Substitutions in a minibinder against a diatom acylphosphatase-like protein

The target was an acylphosphatase-like domain-containing protein from Bacillariophyta: MKQYIFVLFALLTTAIQGFAPTRQHQQRTVLRATDGEDPNEIVARRITVKGAVQGGYYRSCVNNEAGKFRRLVGTMSPPDESDEAEIYVEGKRKLMAGFIRWCKKGDVGLNQQAKVIDVKEEDPTGLYESFYVKTK

The starting design was a helical minibinder of 91 residues: SIEEILRRFLSDPEFLREMIRQHIEFVKERKEETENDEDLVEYVHNMLEIEFKELERQYPELRELIEAAAEEMKEQFLRVMAEYGLITLPQ

The site had a largely nonpolar part, where the target's N-terminal segment, including Leu8, Leu11 and Leu12, lay against the binder's helices. Binder helix 3 also ran along target Tyr57, Asn64 and Glu65, with the loop residue Leu110 at one end. Binder helices 2 and 3 met at target Phe69, near the target's positively charged Arg70, Arg71, Lys94 and Lys105. All structures, and all verdicts on whether binding rose, fell or held steady, came from computation rather than experiment.

The first mutant combined F15Y in helix 2 with F77Y in helix 4, and computed binding went up. Phe15 had grazed target Ala15 and Phe77 had packed against target Val7, but neither tyrosine kept a steady contact. The binder shifted, and its Ile5 lost its packing too, so the contacts did not explain the gain. This became the best design so far, the base for further substitutions.

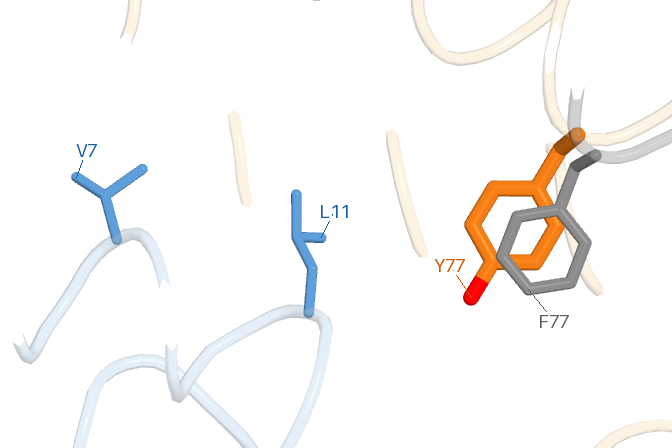
F77Y near target Val7 and Leu11, with the old side chain in gray, the new one in orange and target residues in blue. Here and below, any dashes link polar atoms that lie close in one sampled model; the text goes by what most predictions agree on, which may be fewer bonds.

With S1V, H23F, R30K and I50L, the binder was expected to be weaker. Position 23 moved from target Leu11, Leu12 and Thr13 to Phe6 and Phe9, while Val1, like the serine, made no steady contact. Lys30 preserved the salt bridge to target Glu65, but Leu50 lacked the isoleucine's contact with target Asn64. Binder Glu29 also lost its salt bridge to target Lys105. Any of these differences could have contributed, and the mutant was dropped.

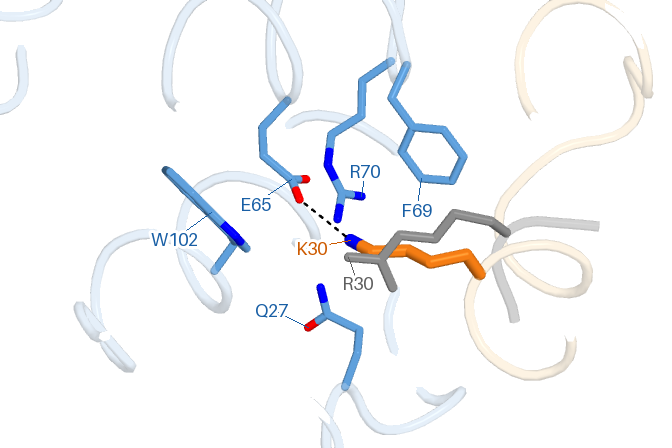
R30K with target Glu65, Phe69 and Arg70, the old binder overlaid on the new pose.

Combining E33T, N46W, L48I and E51F sent computed binding far down, with no reliable placement of the binder. Previously, Glu33 had formed a salt bridge with target Arg70, Asn46 had hydrogen-bonded to target Asn64, and Glu51 had rested on target Tyr57; Leu48 had no steady partner. Removing a charge and adding bulky rings may have disrupted this polar surface.

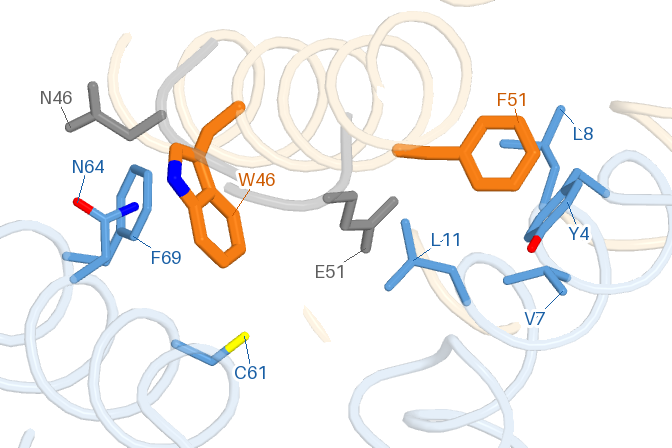
E51F and N46W with target Val7, Leu8, Leu11 and Asn64.

The mutant carrying I2Y, F26S, R30Q and E33P was expected to be a much weaker binder. Tyr2 found target Val7 in place of Tyr4, but Ser26 lost the packing on target Ala15. Gln30 and Pro33 gave up target Phe69 and the salt bridges to target Glu65 and Arg70. Proline, which lacks a backbone NH, may also have distorted helix 2.

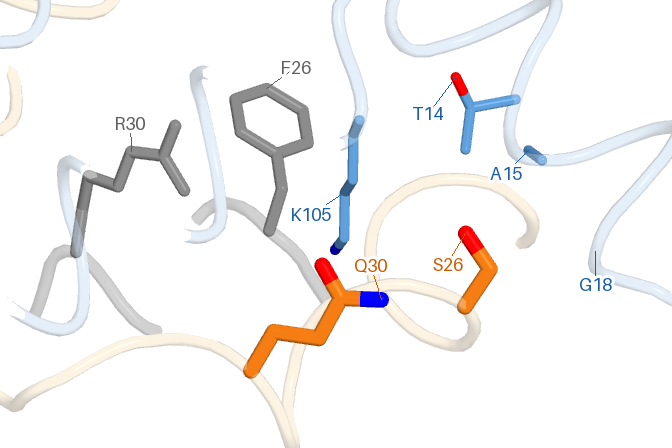
R30Q and F26S with target Thr14, Ala15 and Lys105, the old binder overlaid on the new pose.

H23N together with D39A lowered computed binding. His23 had packed against target Leu11, Leu12 and Thr13, whereas the smaller asparagine only brushed Leu8 and Ala10. Ala39, at the start of helix 3, could not replace the aspartate's salt bridge to target Arg71. Either loss might have mattered, and the best design so far stayed unchanged.

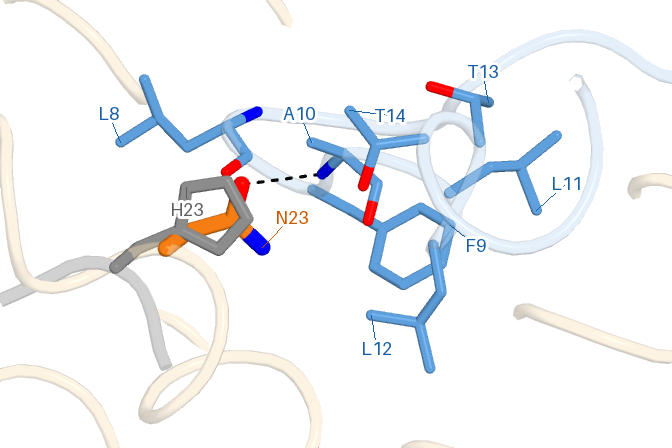
H23N beside the target segment from Leu8 to Thr14.

When H23N was paired with E51Y, computed binding rose. Asn23 again made only a glancing contact. In helix 3, Tyr51 exchanged the glutamate's contact with target Tyr57 for packing on target Leu12 and Leu110 and a hydrogen bond to the Leu12 backbone. An aromatic ring suits leucine neighbors better than a carboxylate does, making E51Y the likelier contributor, although it was not tested alone. Both substitutions were carried forward.

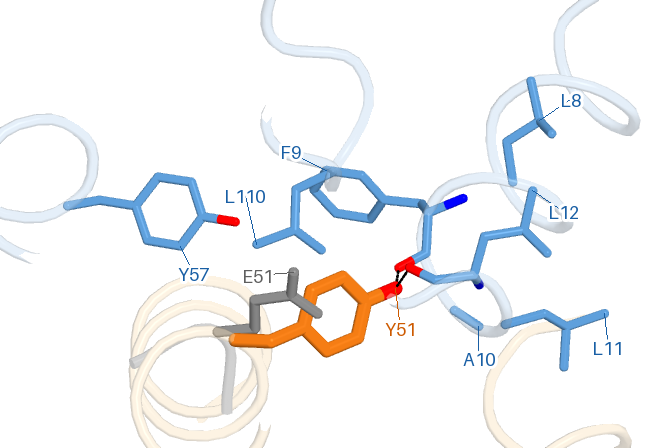
E51Y among target Leu12, Tyr57 and Leu110.

E29S with Y43W was expected to give a far weaker binder. Ser29 lost the salt bridge to target Lys105. Tyr43 had packed against target Asn64, Glu65 and Phe69 and hydrogen-bonded to Asn64 and Glu65; of these, tryptophan kept only the Phe69 contact. Binder Asp39 also parted from target Arg71. The larger ring apparently fitted this polar setting poorly.

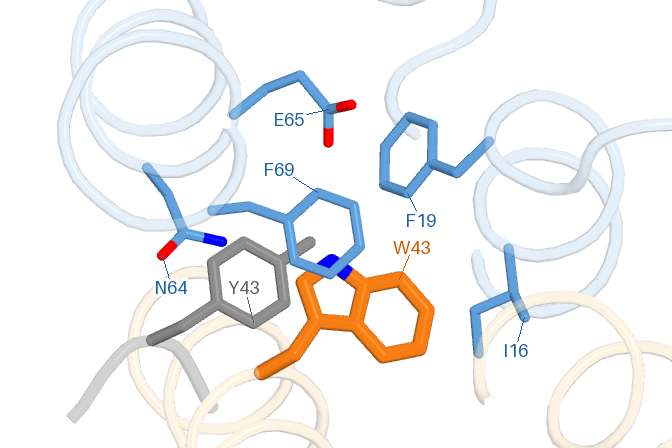
Y43W with target Asn64, Glu65 and Phe69.

I5L and R30S left computed binding about the same. Binder Leu5 gained a contact with target Ile5. Ser30 still touched target Phe69 but lost the salt bridge to Glu65. Arg30 had also sat near the positive charges of target Arg70 and Lys105, so relief from repulsion may have offset the lost attraction. The pair was not kept.

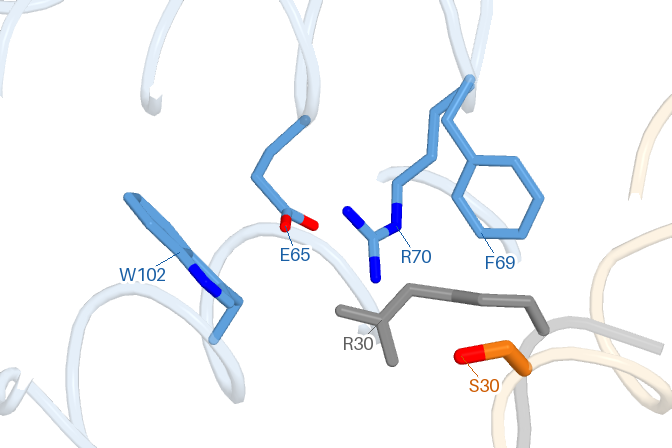
R30S with target Glu65, Phe69 and Arg70.

The mutant with F9Y and L55Y was expected to bind about as well as the best design so far. Phe9 and Leu55 had only skimmed target Leu11 and Leu110, respectively. Both tyrosines packed on target Leu8, and Tyr55 also on Leu110. This added packing brought no evident benefit, and neither substitution was retained.

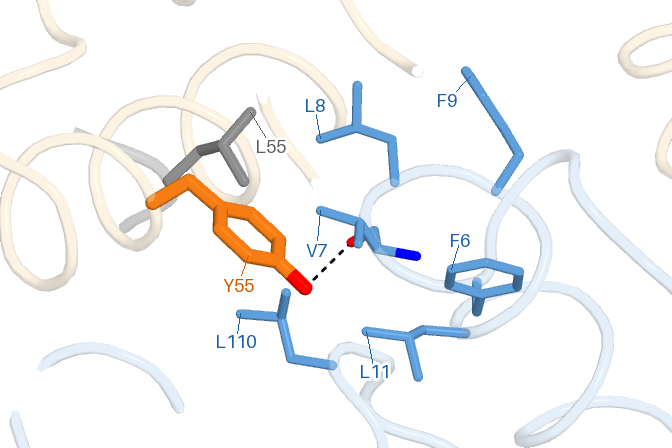
L55Y with target Leu8, Leu11 and Leu110.

Computed binding fell sharply with R30Y and Y51P. Tyr30 left target Glu65 and Phe69 and merely grazed Ile16. Pro51 still packed on target Leu12 and Leu110 and also touched Tyr57, but the hydrogen bond to the Leu12 backbone was gone. A proline within helix 3 may have strained it, and tyrosine may have been too bulky for position 30.

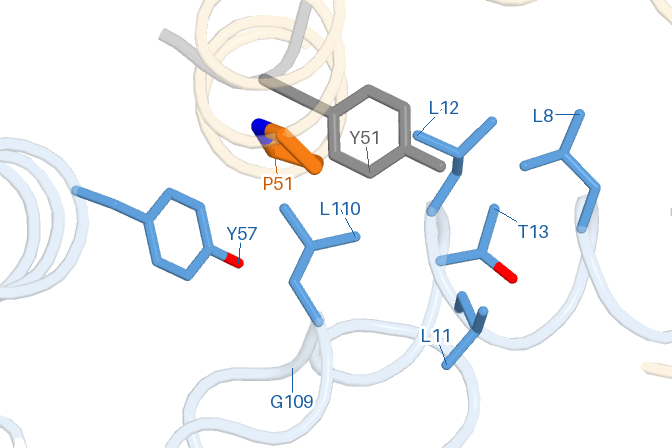
Y51P with target Leu12, Tyr57 and Leu110.

Y43F, N46Q, Y51F and E54K together made an expected much weaker binder, with no trustworthy pose. The phenylalanines lacked the hydroxyls of tyrosines that had hydrogen-bonded to target Glu65 and the Leu12 backbone. Gln46 lengthened the partner of target Asn64, and Lys54 reversed a charge beside target Tyr57 and Leu110. Their separate effects could not be resolved.

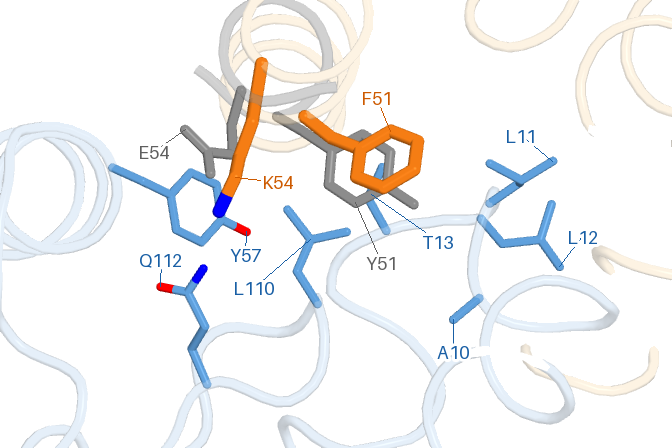
Y51F and E54K with target Leu12, Tyr57, Leu110 and Gln112.

For F26S with Y43F, computed binding dropped steeply. Position 26 moved from target Thr14 to Thr13 and Gln17. Phe43 packed on target Ile16 and Phe69 but made no hydrogen bond to Asn64 or Glu65. As with tryptophan, this suggested that a ring alone was insufficient at position 43, though losing Phe26 could also have been costly.

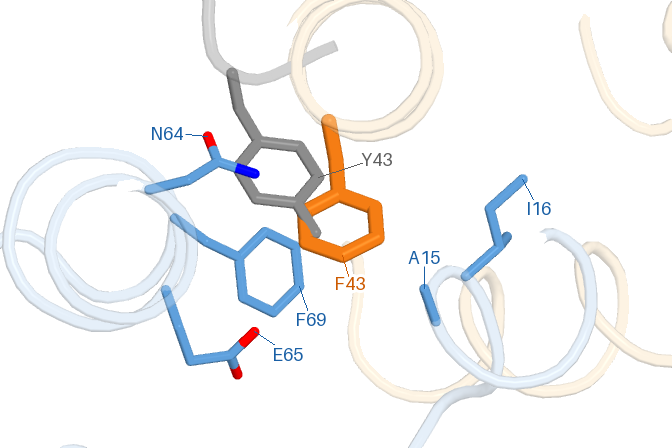
Y43F with target Ile16, Asn64, Glu65 and Phe69.

The E32D and E54I mutant was expected to bind far more weakly, and its position on the target was uncertain. Glu32 had only just reached target Lys94, whereas Glu54 had packed on target Tyr57 and Leu110. Isoleucine, branched near the backbone, may have been a poor stand-in for the longer, flexible glutamate, but the shortening at position 32 could not be ruled out.

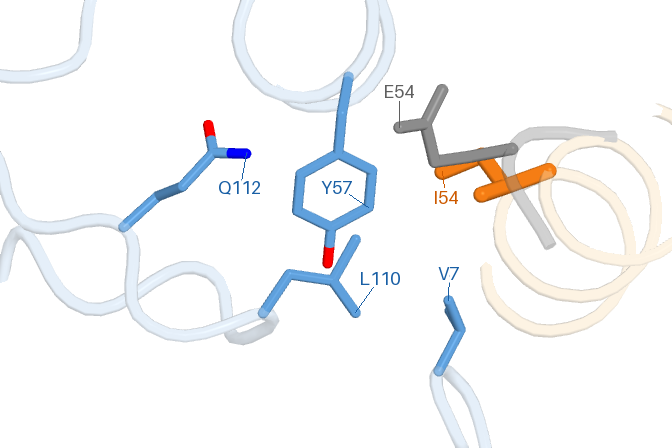
E54I with target Tyr57, Leu110 and Gln112.

A large fall in computed binding followed F26N, Y43I, Y51L and E54F, and no dependable complex emerged. These substitutions removed the rings that had met target Thr14, Phe69 and Leu12, and put a new one beside target Tyr57. Neither Ile43 nor Leu51 could make side-chain hydrogen bonds, so nonpolar character alone was probably not enough along helix 3.

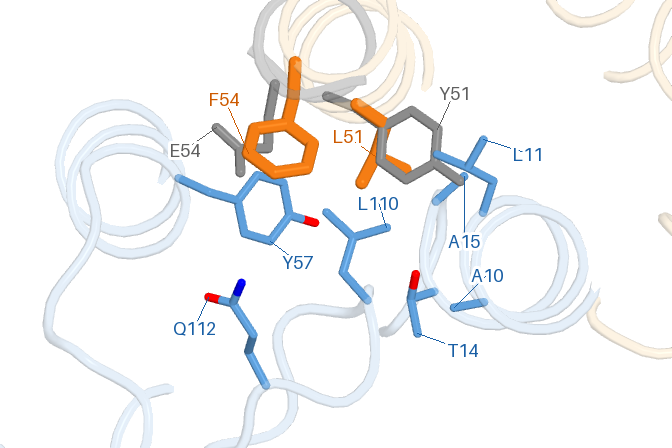
Y51L and E54F with target Leu11, Tyr57 and Leu110.

R30A, E33D, T34A and Q58R produced a mutant expected to be a stronger binder. Ala30 and Ala34 both stayed against target Phe69, and removing Arg30 ended both its salt bridge to target Glu65 and its proximity to like charges. Asp33 kept the contacts with target Phe69 and Arg70, adding packing on Leu95 and a salt bridge to Lys94. Arg58, where glutamine had barely reached target Gln112, hydrogen-bonded to it and packed on Leu110.

The pose shifted too: binder Glu35 paired with target Arg71, while binder Asn46 lost its hydrogen bond to target Asn64. A better charge match plausibly helped, but no single substitution could take the credit. This became the best design so far.

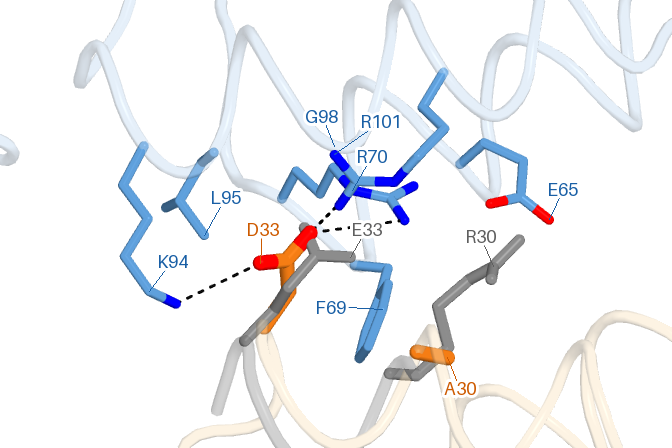
E33D and R30A with target Phe69, Arg70, Lys94 and Leu95.

F9Q and E25A made little difference to computed binding. Gln9 brushed target Ile5, where the phenylalanine had no steady contact, and Ala25 lost the glutamate's packing on target Ala15. Both positions appeared peripheral, and the substitutions were set aside.

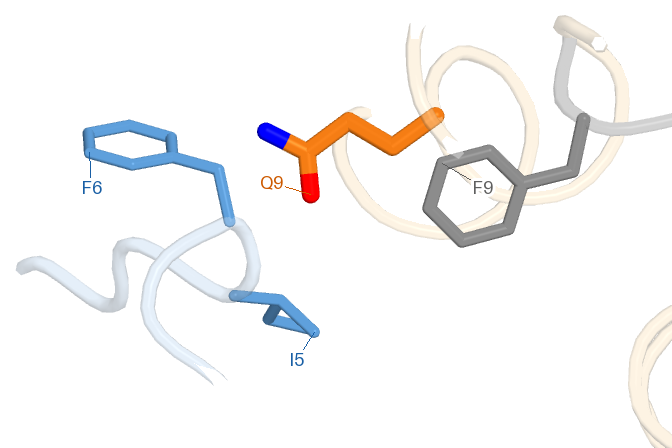
F9Q near target Ile5 and Phe6, the old binder overlaid on the new pose.

With D39N and Y43H, computed binding held roughly steady. Asn39 kept its packing on target Phe69 but lost the salt bridge to Arg71, which binder Glu35 still engaged. His43 packed on target Phe69 and hydrogen-bonded to Asn64 and Glu65. Unlike the earlier replacements for Tyr43, it kept both a ring and a bond to Glu65, which may explain why it was tolerated. The mutant was not adopted.

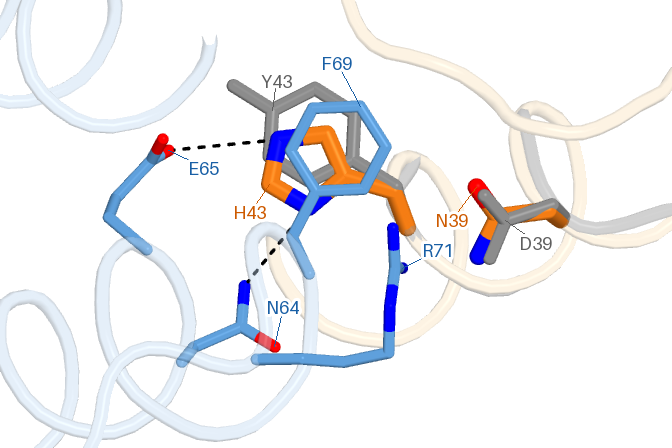
Y43H and D39N with target Asn64, Glu65, Phe69 and Arg71, the old binder overlaid on the new pose.

The I2L and E32W mutant was expected to be neither a stronger nor a weaker binder. Leu2 lost a faint contact with target Leu8. Trp32 kept the glutamate's backbone hydrogen bond to target Lys94, an interaction that need not depend on a particular side chain. Neither substitution was carried forward.

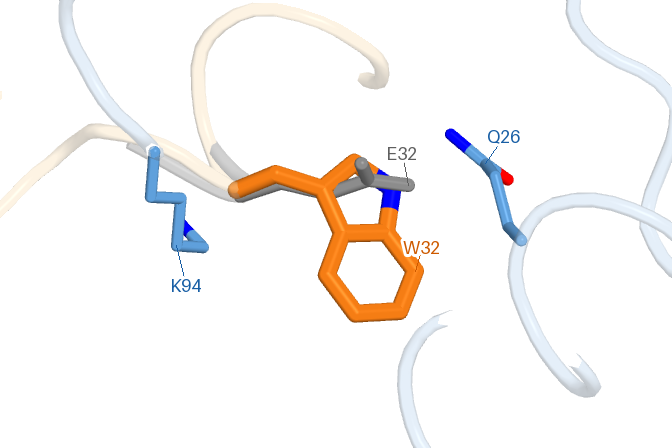
E32W near target Gln26 and Lys94, the old binder overlaid on the new pose.

The best design overall carried F15Y, H23N, R30A, E33D, T34A, E51Y, Q58R and F77Y. It had a confidently modelled interface and was expected to be a much stronger binder than the starting design.

Its sequence was: SIEEILRRFLSDPEYLREMIRQNIEFVKEAKEDAENDEDLVEYVHNMLEIYFKELERRYPELRELIEAAAEEMKEQYLRVMAEYGLITLPQ

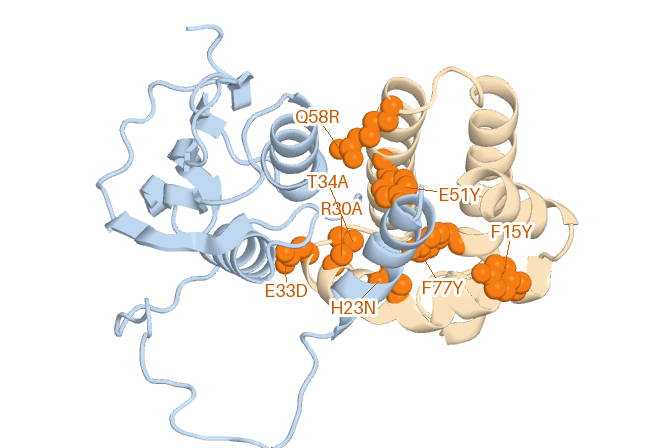
The whole final complex, with the target in pale blue, the binder in pale orange and side chains that differ from the start as orange spheres.

For this target, the predictions favored an interface carried by binder helices 2 and 3, although grouped substitutions left each preference an inference. Around target Phe69, they favored small side chains at binder positions 30 and 34, surrounded by acidic ones: Glu29 for target Lys105, Asp33 for target Arg70 and Lys94, and Glu35 and Asp39 for target Arg71. Position 43 appeared to need a ring able to hydrogen-bond to target Glu65, either tyrosine or histidine. Further along helix 3, the favored set was Ile50 and Glu54 against target Tyr57, Tyr51 between the target's N-terminal leucines and Leu110, and Arg58 reaching target Gln112.

The predictions argued against proline in these helices, a bulky ring at position 30, nonpolar replacements for Tyr43, and loss of the acid at position 33. Every mutant that replaced Phe26, Tyr51 or Glu54 also had much lower computed binding, so those residues were best left in place. Substitutions at binder positions 5, 9, 25 and 55 offered little predicted benefit, even when they added packing.